# Designing a minibinder against a bacterial nuclear transport factor 2 family protein

The target is a nuclear transport factor 2 family protein from bacteria.

Target sequence: MSDPRFNEVAAVLQEYFDGLCHSDTQRLRRVLHPQAVYACATAEPAVILRMEEYFPIVDQRPSPASRGETVQERILSIEFAGPVTALAKVECAILPRHFTDLLTLIRVDGRWQIIAKVFHYELAP

Starting binder sequence: SIDLKKDFPGLSVKTLKEFKNEIKQILKEEKDEKKAIEKLKEMAKKIHRYFNRNGKSLSLLMKYLNYVESELKSKTQPKALKAYKKYIQDQIN

Backbone model:
Amino acid sequence: MSDPRFNEVAAVLQEYFDGLCHSDTQRLRRVLHPQAVYACATAEPAVILRMEEYFPIVDQRPSPASRGETVQERILSIEFAGPVTALAKVECAILPRHFTDLLTLIRVDGRWQIIAKVFHYELAP
Amino acid sequence: SIDLKKDFPGLSVKTLKEFKNEIKQILKEEKDEKKAIEKLKEMAKKIHRYFNRNGKSLSLLMKYLNYVESELKSKTQPKALKAYKKYIQDQIN
């Protein structure tokens, strides 16, 4: 693999997965831009958050790892629009929910960061 | 103290007062606590949709719901608000 952008984005996605699995907002803050948008319309009404609302919620709950939950993660695709814009589609199974995230990333000051976290979930059978 | 026009900019003061009155009416009319909690959760969803439509944050929604709780001083409404907060938190990825 000769495209360093792919490896750089994949590393960000792995840290994103690790942050979610451990409810580790220090990790999540490194990969989510402070002005990132969080949105999920699967739940009714839609939940739309800024990072200052999202991070305290994550901080105040037991992590999937602390509950002994198996987390399955998969990168389905990474697409680029020029040198500093990416779209990643990823999966994360944190039972009973199976999440599909559409993550938009930008590269600023030498760092790839998620600027939009928009996702859908389904309940696992 | 809360000033509806100042503290909830861009939202209709009339609509916010109507929401409070609807909650007050539910608390007055529904004597079964379980049923009252369910109706209040549906009311919280209705208000949440209104805030979403007007581009207002979850934090501002919670400020409003806490305001209504403090105004009505019901034992039932805090239980419904706690349940709604848990419903939201359970959806967070």
């Amino acid at each position: 693999m000769s495209d360093p952008r792919f490896n750089e984005v994949a590393a960000v996605l792995q840290e994103y997965f690790d942050g979610l699995c451990h409810s580790d907002t220090q990790r999540l803050r490194r990969v989510l831009h402070p002005q990132a948008v969080y949105a999920c319309a699967t739940a009714e009404p839609a939940v739309i958050l800024r990072m200052e609302e999202y991070f305290p919620i994550v901080d105040q709950r037991p992590s999937p790892a602390s509950r002994g939950e198996t987390v399955q993660e998969r990168i389905l695709s990474i697409e680029f629009a020029g040198p500093v814009t990416a779209l990643a589609k990823v999966e994360c199974a944190i039972l009973p929910r199976h999440f599909t995230d559409l993550l938009t990333l930008i590269r600023v000051d030498g760092r790839w960061q998620i600027i939009a976290k928009v996702f859908h979930y389904e309940l696992a059978p | 103290s809360i000033d509806l026009k100042k503290d909830f900019p861009g939202l209709s003061v009339k609509t916010l007062k109507e929401f409070k009155n609807e909650i007050k009416q539910i608390l007055k009319e529904e004597k079964d606590e379980k049923k009252a909690i369910e109706k209040l959760k549906e009311m919280a969803k209705k208000i949440h949709r209104y805030f979403n439509r007007n581009g207002k944050s979850l934090s501002l929604l919670m400020k409003y719901l806490n305001y209504v709780e403090s105004e009505l001083k019901s034992k039932t409404q805090p239980k419904a608000l706690k349940a709604y907060k848990k419903y939201i938190q359970d959806q967070i990825n």

Every structure and every effect on binding described here comes from computation, and none has been measured in an experiment.

## Helices 2 and 4

The first variant, Y84E/D90Q, is computed to be strongly unfavorable relative to the starting design. Both positions lie in helix 4 of the binder. In the parent, Y84 only grazes target P45, while the backbone of D90 forms a hydrogen bond with target R97. The variant cannot be placed reliably on the target, so its contacts are unknown. Glutamine could in principle make the same backbone bond, but it lacks a negative charge to complement R97, and glutamate at 84 replaces an aromatic ring that may support the fold. Either substitution could be responsible, and neither is kept.

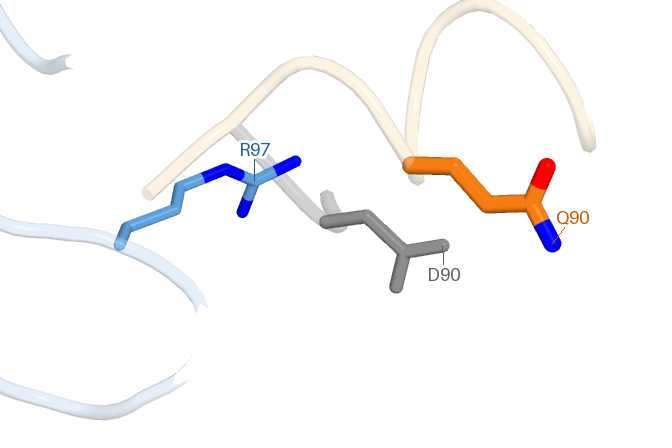
The D90Q substitution beside target R97, with the old side chain in gray, the new one in orange and target residues in blue. Each close-up shows one of several predicted models, with close polar atoms joined by dashes; a bond that most other predictions lack is treated as absent in the text.

For N52I/Q91S, the computed effect is also strongly unfavorable. Binder N52, in helix 2, forms a hydrogen bond with the backbone of target A46. Binder Q91, in helix 4, rests against target A43 and Y121 and hydrogen-bonds to the tyrosine. Isoleucine has no polar side-chain group, and serine has much less reach than glutamine, so both sets of contacts are plausibly at risk. The model finds no dependable binding arrangement in which to check this, and the parent stays.

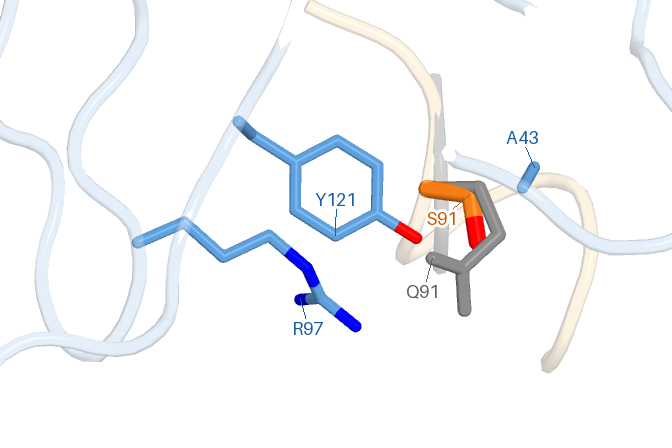
The Q91S substitution with target A43, R97 and Y121.

The pair N52Y/I88V is computed to be highly unfavorable, again leaving the binder's position uncertain. Tyrosine can form hydrogen bonds, but its hydroxyl lies much farther from the main chain than the asparagine amide that reaches target A46. In helix 4, valine shortens the binder side chain that lies against target V47. Both variants that replace N52 fare badly, which suggests that a compact polar group matters there, although each also carries a second substitution. The starting design remains the parent.

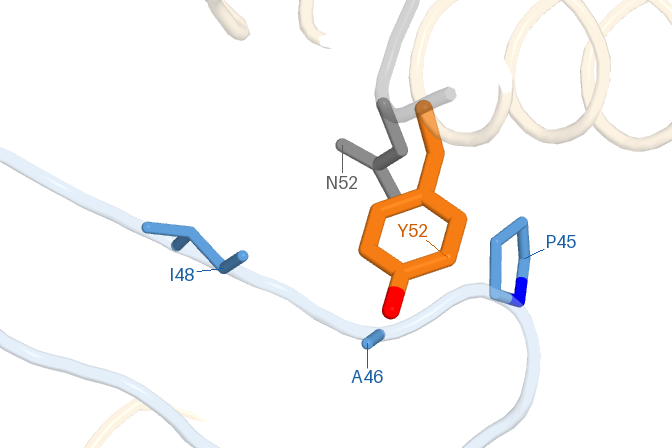
The N52Y substitution with target P45, A46 and I48.

## Helix 3 and the wider scaffold

L58M, in helix 3, is computed to be favorable. Binder L58 sits against target L49, a hydrophobic strand residue, and its backbone forms a hydrogen bond with target E53. Methionine retains both interactions, so the gain does not come from a new partner at this position. Its longer, unbranched side chain may simply adapt better to the surface around L49. This variant becomes the parent.

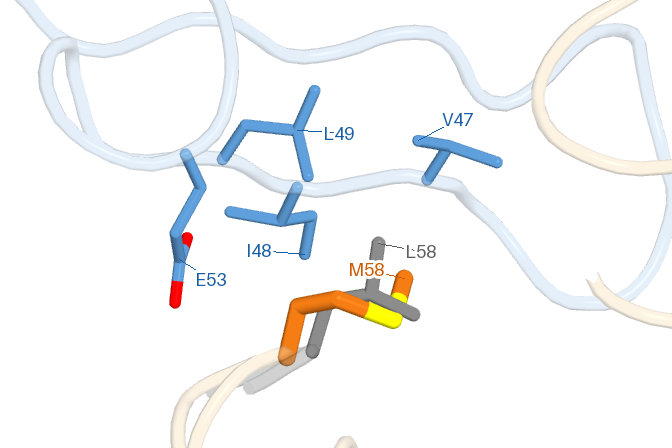
The L58M substitution with target V47, I48, L49 and E53.

With K35E, the computed result is essentially neutral. This position in binder helix 2 has no persistent contact with the target as either lysine or glutamate. Even a charge reversal makes little difference here, and it is not carried forward.

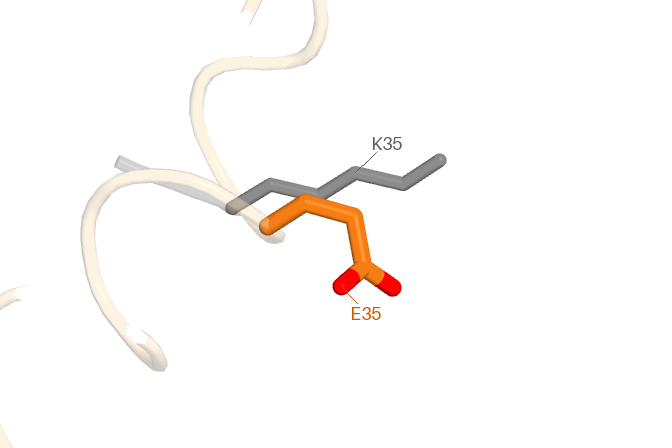
The K35E substitution, with no target residue near enough to be drawn.

Next comes P78D/I88L, which is computed to be favorable. Both positions are in binder helix 4. Residue 78 makes no lasting contact with the target before or after the change, and L88 only brushes target V47, against which I88 sits closely. The contacts therefore do not explain the gain. Aspartate often suits the start of a helix, and leucine favors helical structure more than isoleucine does, so an effect on the binder's own conformation is possible. Neither substitution can be credited separately, and both join M58 in the new parent.

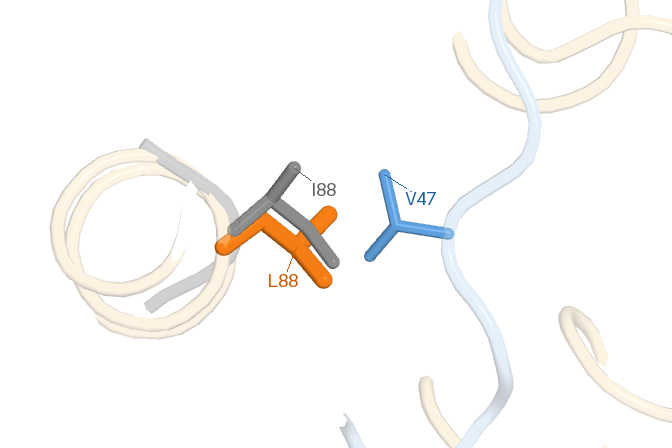
The I88L substitution beside target V47.

N21K is computed to make no appreciable difference. Neither asparagine nor lysine engages the target steadily from this position in binder helix 1, so the added positive charge has no evident partner across the interface. The parent keeps N21.

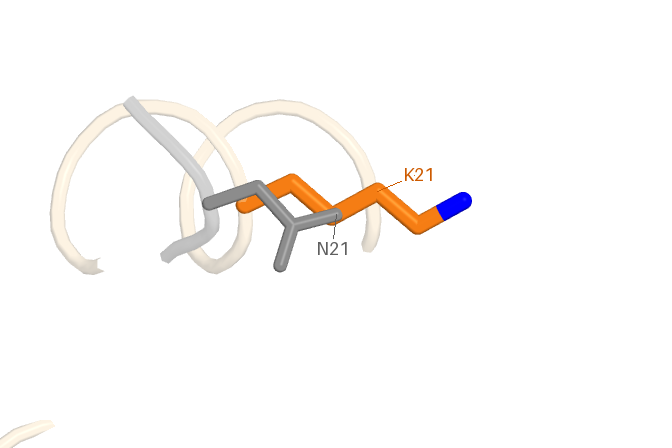
The N21K substitution, which has no target residue close enough to show.

Restoring leucine with M58L is computed to be unfavorable. As before, either side chain touches target L49, and the backbone bond to target E53 remains. The differences appear elsewhere: binder H48 loses a hydrogen bond to the backbone of target A46, and binder N93 loses both its hydrogen bond to target D101 and its close fit against target K117. These losses suggest that residue 58 influences how the whole binder seats itself. Methionine is now preferred over leucine in two backgrounds, and it stays.

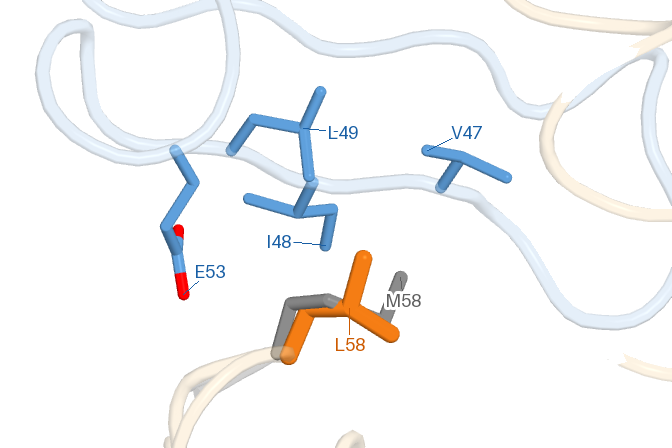
The M58L substitution with target V47, I48, L49 and E53.

## The C-terminal end and its supporting contacts

At the binder's last residue, N93P is computed to be unfavorable. N93 lies in a short terminal loop. Its backbone hydrogen-bonds to target Y38, Y54 and K117, while the residue nestles against target F99, K117 and F119 and its side chain hydrogen-bonds to target D101.

Proline preserves the contact with both phenylalanines and the backbone bond to Y54, and it adds packing against Y38 and a backbone bond to target R61. However, the hydrogen bonds to Y38, K117 and D101 disappear, as does the packing against K117, and binder Q91 loses touch with target A43. A rigid, nonpolar ring appears to satisfy the aromatic part of this site while leaving its charged groups poorly served. N93 is retained.

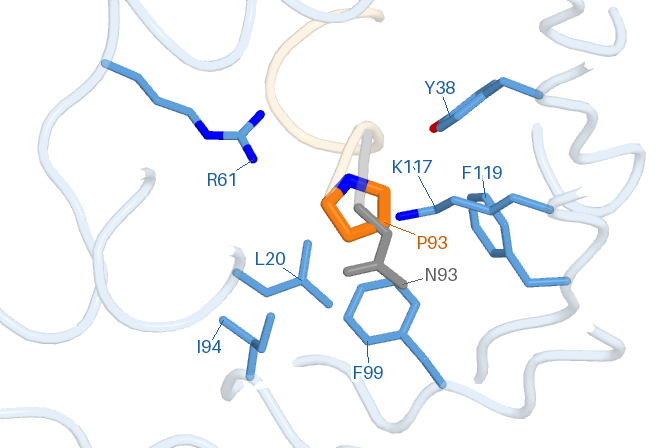
The N93P substitution among target L20, Y38, R61, I94, F99, K117 and F119.

The combination R49F/Q91V is computed to be strongly unfavorable. Binder R49, in helix 2, forms a salt bridge with target E44 and lies against target P45. Phenylalanine keeps the proline contact but cannot pair with the glutamate. At binder position 91, valine touches target V47 and gives up the contacts with target A43 and Y121, including the hydrogen bond. Binder Y87 also loses its hydrogen bond to the backbone of E44. The loss of polar attachment to this target loop is a likely cause, though the two substitutions cannot be separated, and both are dropped.

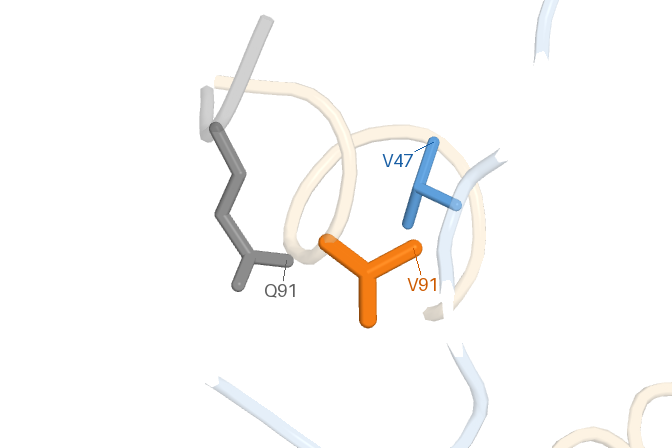
The Q91V substitution near target V47, with the old binder superimposed on the new pose.

S59H/Q91L gives an unfavorable computed result. Binder S59, in helix 3, lies against target E53 and hydrogen-bonds to it through both backbone and side chain. Histidine keeps the packing and the backbone bond but loses the side-chain bond. Binder L91 still rests on target A43 and Y121, with a backbone bond to target R97 and no hydrogen bond to Y121.

Elsewhere, binder R49 gains packing against target E44, but binder Y87 loses its bond to the E44 backbone, and binder N93 loses its D101 bond and K117 packing. Much of the packing thus survives while specific polar interactions do not, which may account for the outcome. The parent is unchanged.

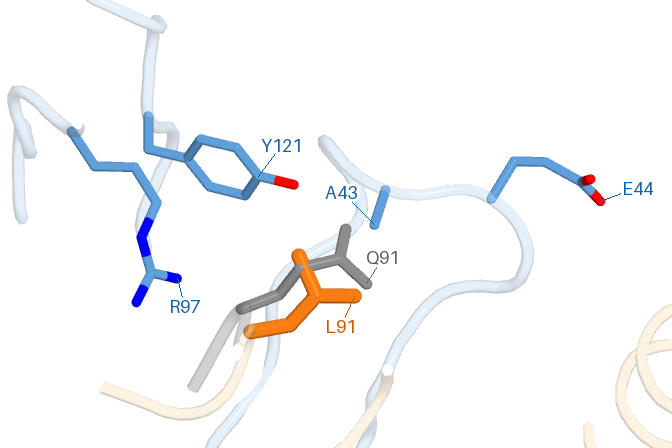
The Q91L substitution with target A43, E44, R97 and Y121.

## Helices 3 and 4 and the terminal loop

Q77F is computed to be favorable. Neither glutamine nor phenylalanine makes a sustained contact with the target from this position in binder helix 4, so direct contacts offer no explanation. The aromatic ring might improve packing within the binder, but that is conjecture. The variant becomes the parent, carrying F77 along with M58, D78 and L88. In its model, binder Q91 lies against target R97 and Y121 without a hydrogen bond to the tyrosine, and M58 no longer shows the backbone bond to target E53.

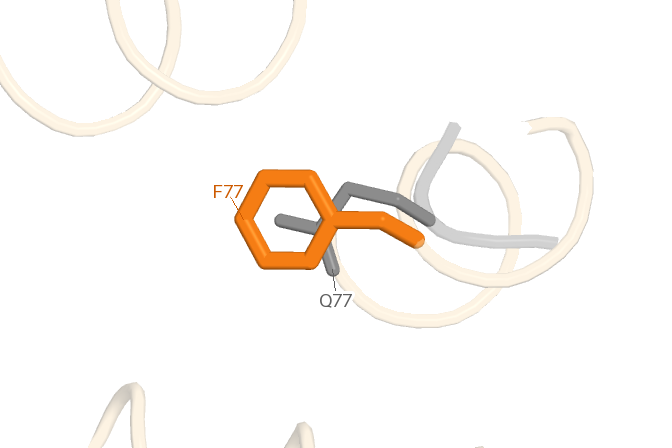
The Q77F substitution, with no target residue within drawing range.

The effect of M58D is computed to be strongly unfavorable. Aspartate still touches target L49, but it brings a short, charged side chain to a hydrophobic surface, with the like-charged target E53 nearby. Partial burial of the carboxylate and charge repulsion are both plausible costs. Methionine, leucine and aspartate all contact L49, so the chemistry and shape of that contact seem to matter more than its mere presence. M58 is kept.

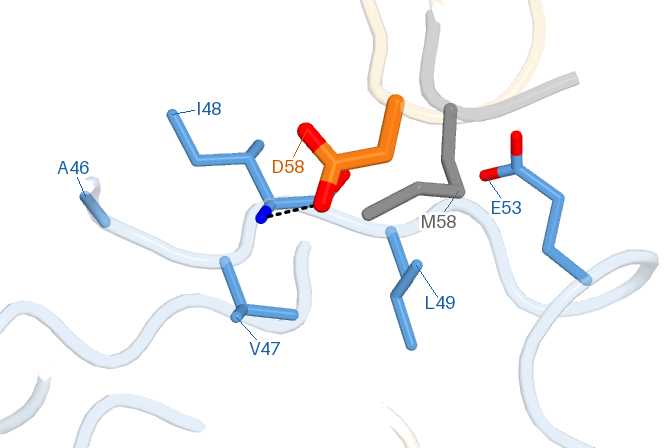
The M58D substitution with target A46, V47, I48, L49 and E53.

Q91I, the first substitution made alone at this position, is computed to be unfavorable. Isoleucine keeps the contact with target Y121 but exchanges target R97 for A43, and binder I92 gains contacts with target V47 and L49. Meanwhile, binder Y87 loses its bond to the backbone of target E44, and binder N93 loses its bond to target D101 and its packing against target K117. The same losses accompany S59H/Q91L. Glutamine may therefore help to position the end of helix 4 so that neighboring polar groups meet their partners. It remains in the parent.

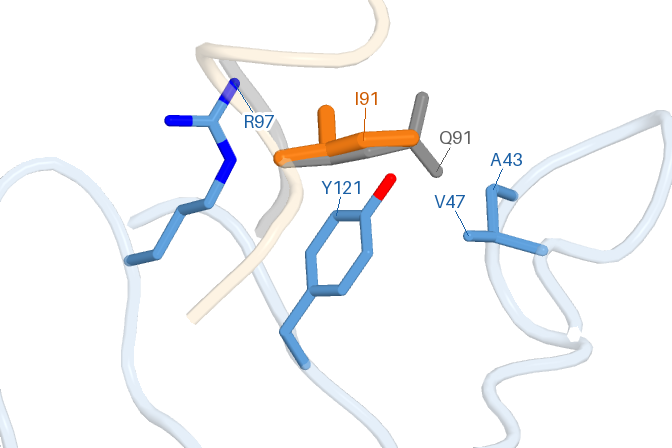
The Q91I substitution with target A43, V47, R97 and Y121.

For Q91M/N93G, the computed outcome is strongly unfavorable. Binder M91, like isoleucine, rests on target A43 and Y121 and leaves R97. Binder G93 preserves the backbone bonds to target Y38, Y54 and K117, but without a side chain it loses the packing against target F99, K117 and F119 and the bond to target D101. Backbone bonds alone appear insufficient at the terminus, although the change at 91 may share the cost. Neither substitution is adopted.

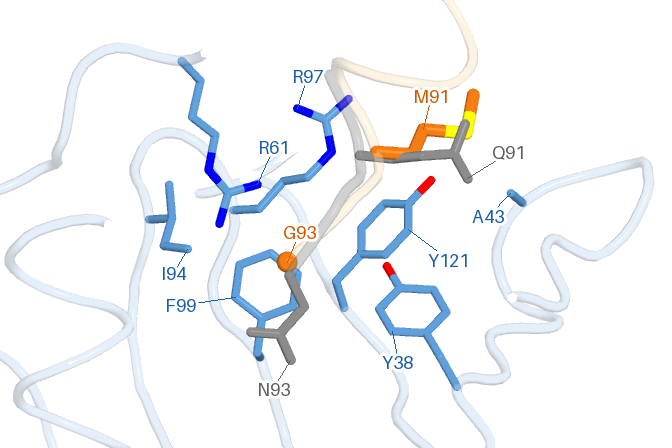
The Q91M and N93G substitutions with target Y38, A43, R61, I94, R97, F99 and Y121.

K45M/I92F is computed to be unfavorable. In helix 2, binder residue 45 lies against target P45 as either lysine or methionine, although methionine removes a positive charge near target E44. In the terminal loop, binder I92 fits against target Y38, Y54 and I57, and its backbone hydrogen-bonds to target R61. Phenylalanine keeps these interactions except for Y54, touching target L49 instead. The flat ring may fit this site less well than a branched aliphatic side chain, but the lysine substitution could also contribute. The parent stands.

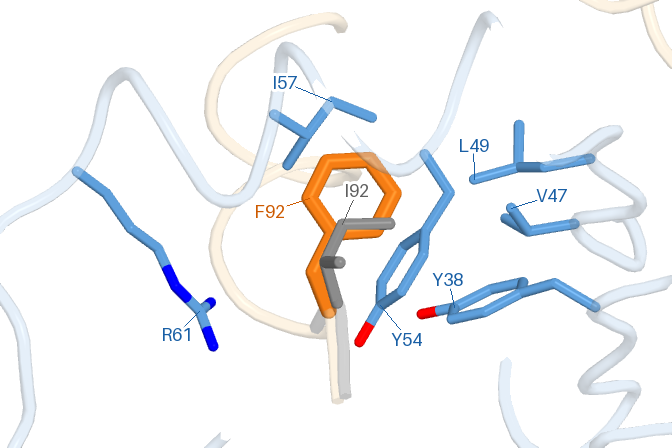
The I92F substitution with target Y38, V47, L49, Y54, I57 and R61.

## What the target wants from a binder

The best design carries L58M/Q77F/P78D/I88L. It is computed to be much more favorable than the starting design, and its interface is predicted with confidence.

Final binder sequence: SIDLKKDFPGLSVKTLKEFKNEIKQILKEEKDEKKAIEKLKEMAKKIHRYFNRNGKSMSLLMKYLNYVESELKSKTFDKALKAYKKYLQDQIN

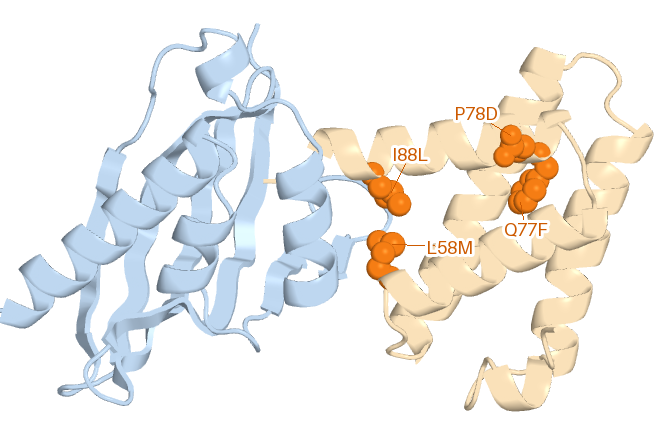
The final complex, with the target in pale blue, the binder in pale orange and the side chains that differ from the start as orange spheres.

The predictions favor a binder whose C-terminal end supplies both packing and polar contacts. At binder position 93, they favor asparagine, a compact polar residue that fits against target F99, K117 and F119 and reaches D101 while its backbone bonds to Y38, Y54 and K117. At 91, they favor glutamine beside target R97 and Y121. A branched hydrophobic residue at 92 suits target Y38, Y54 and I57, although its only replacement comes in a double variant.

In helix 3, the predictions favor a flexible hydrophobic methionine at 58 against target L49, next to a small hydrogen-bond donor, S59, for target E53. The target loop from E44 to A46 is held by a salt bridge from binder R49, by hydrogen bonds from binder H48, N52 and Y87 to its backbone, and by binder K45, H48 and R49 resting on P45. The backbone of binder D90 adds a bond to target R97. The support for individual residues here, apart from M58, rests on the modelled contacts and on double variants.

The predictions argue against aspartate at 58, proline at 93 and branched hydrophobic side chains at 91. With less certainty, they also disfavor glycine at 93 and the loss of polar groups at 49 and 52. Changes with little or no target contact can still help, as F77 and the D78/L88 pair illustrate, whereas the charge changes at 21 and 35 leave predicted binding about the same.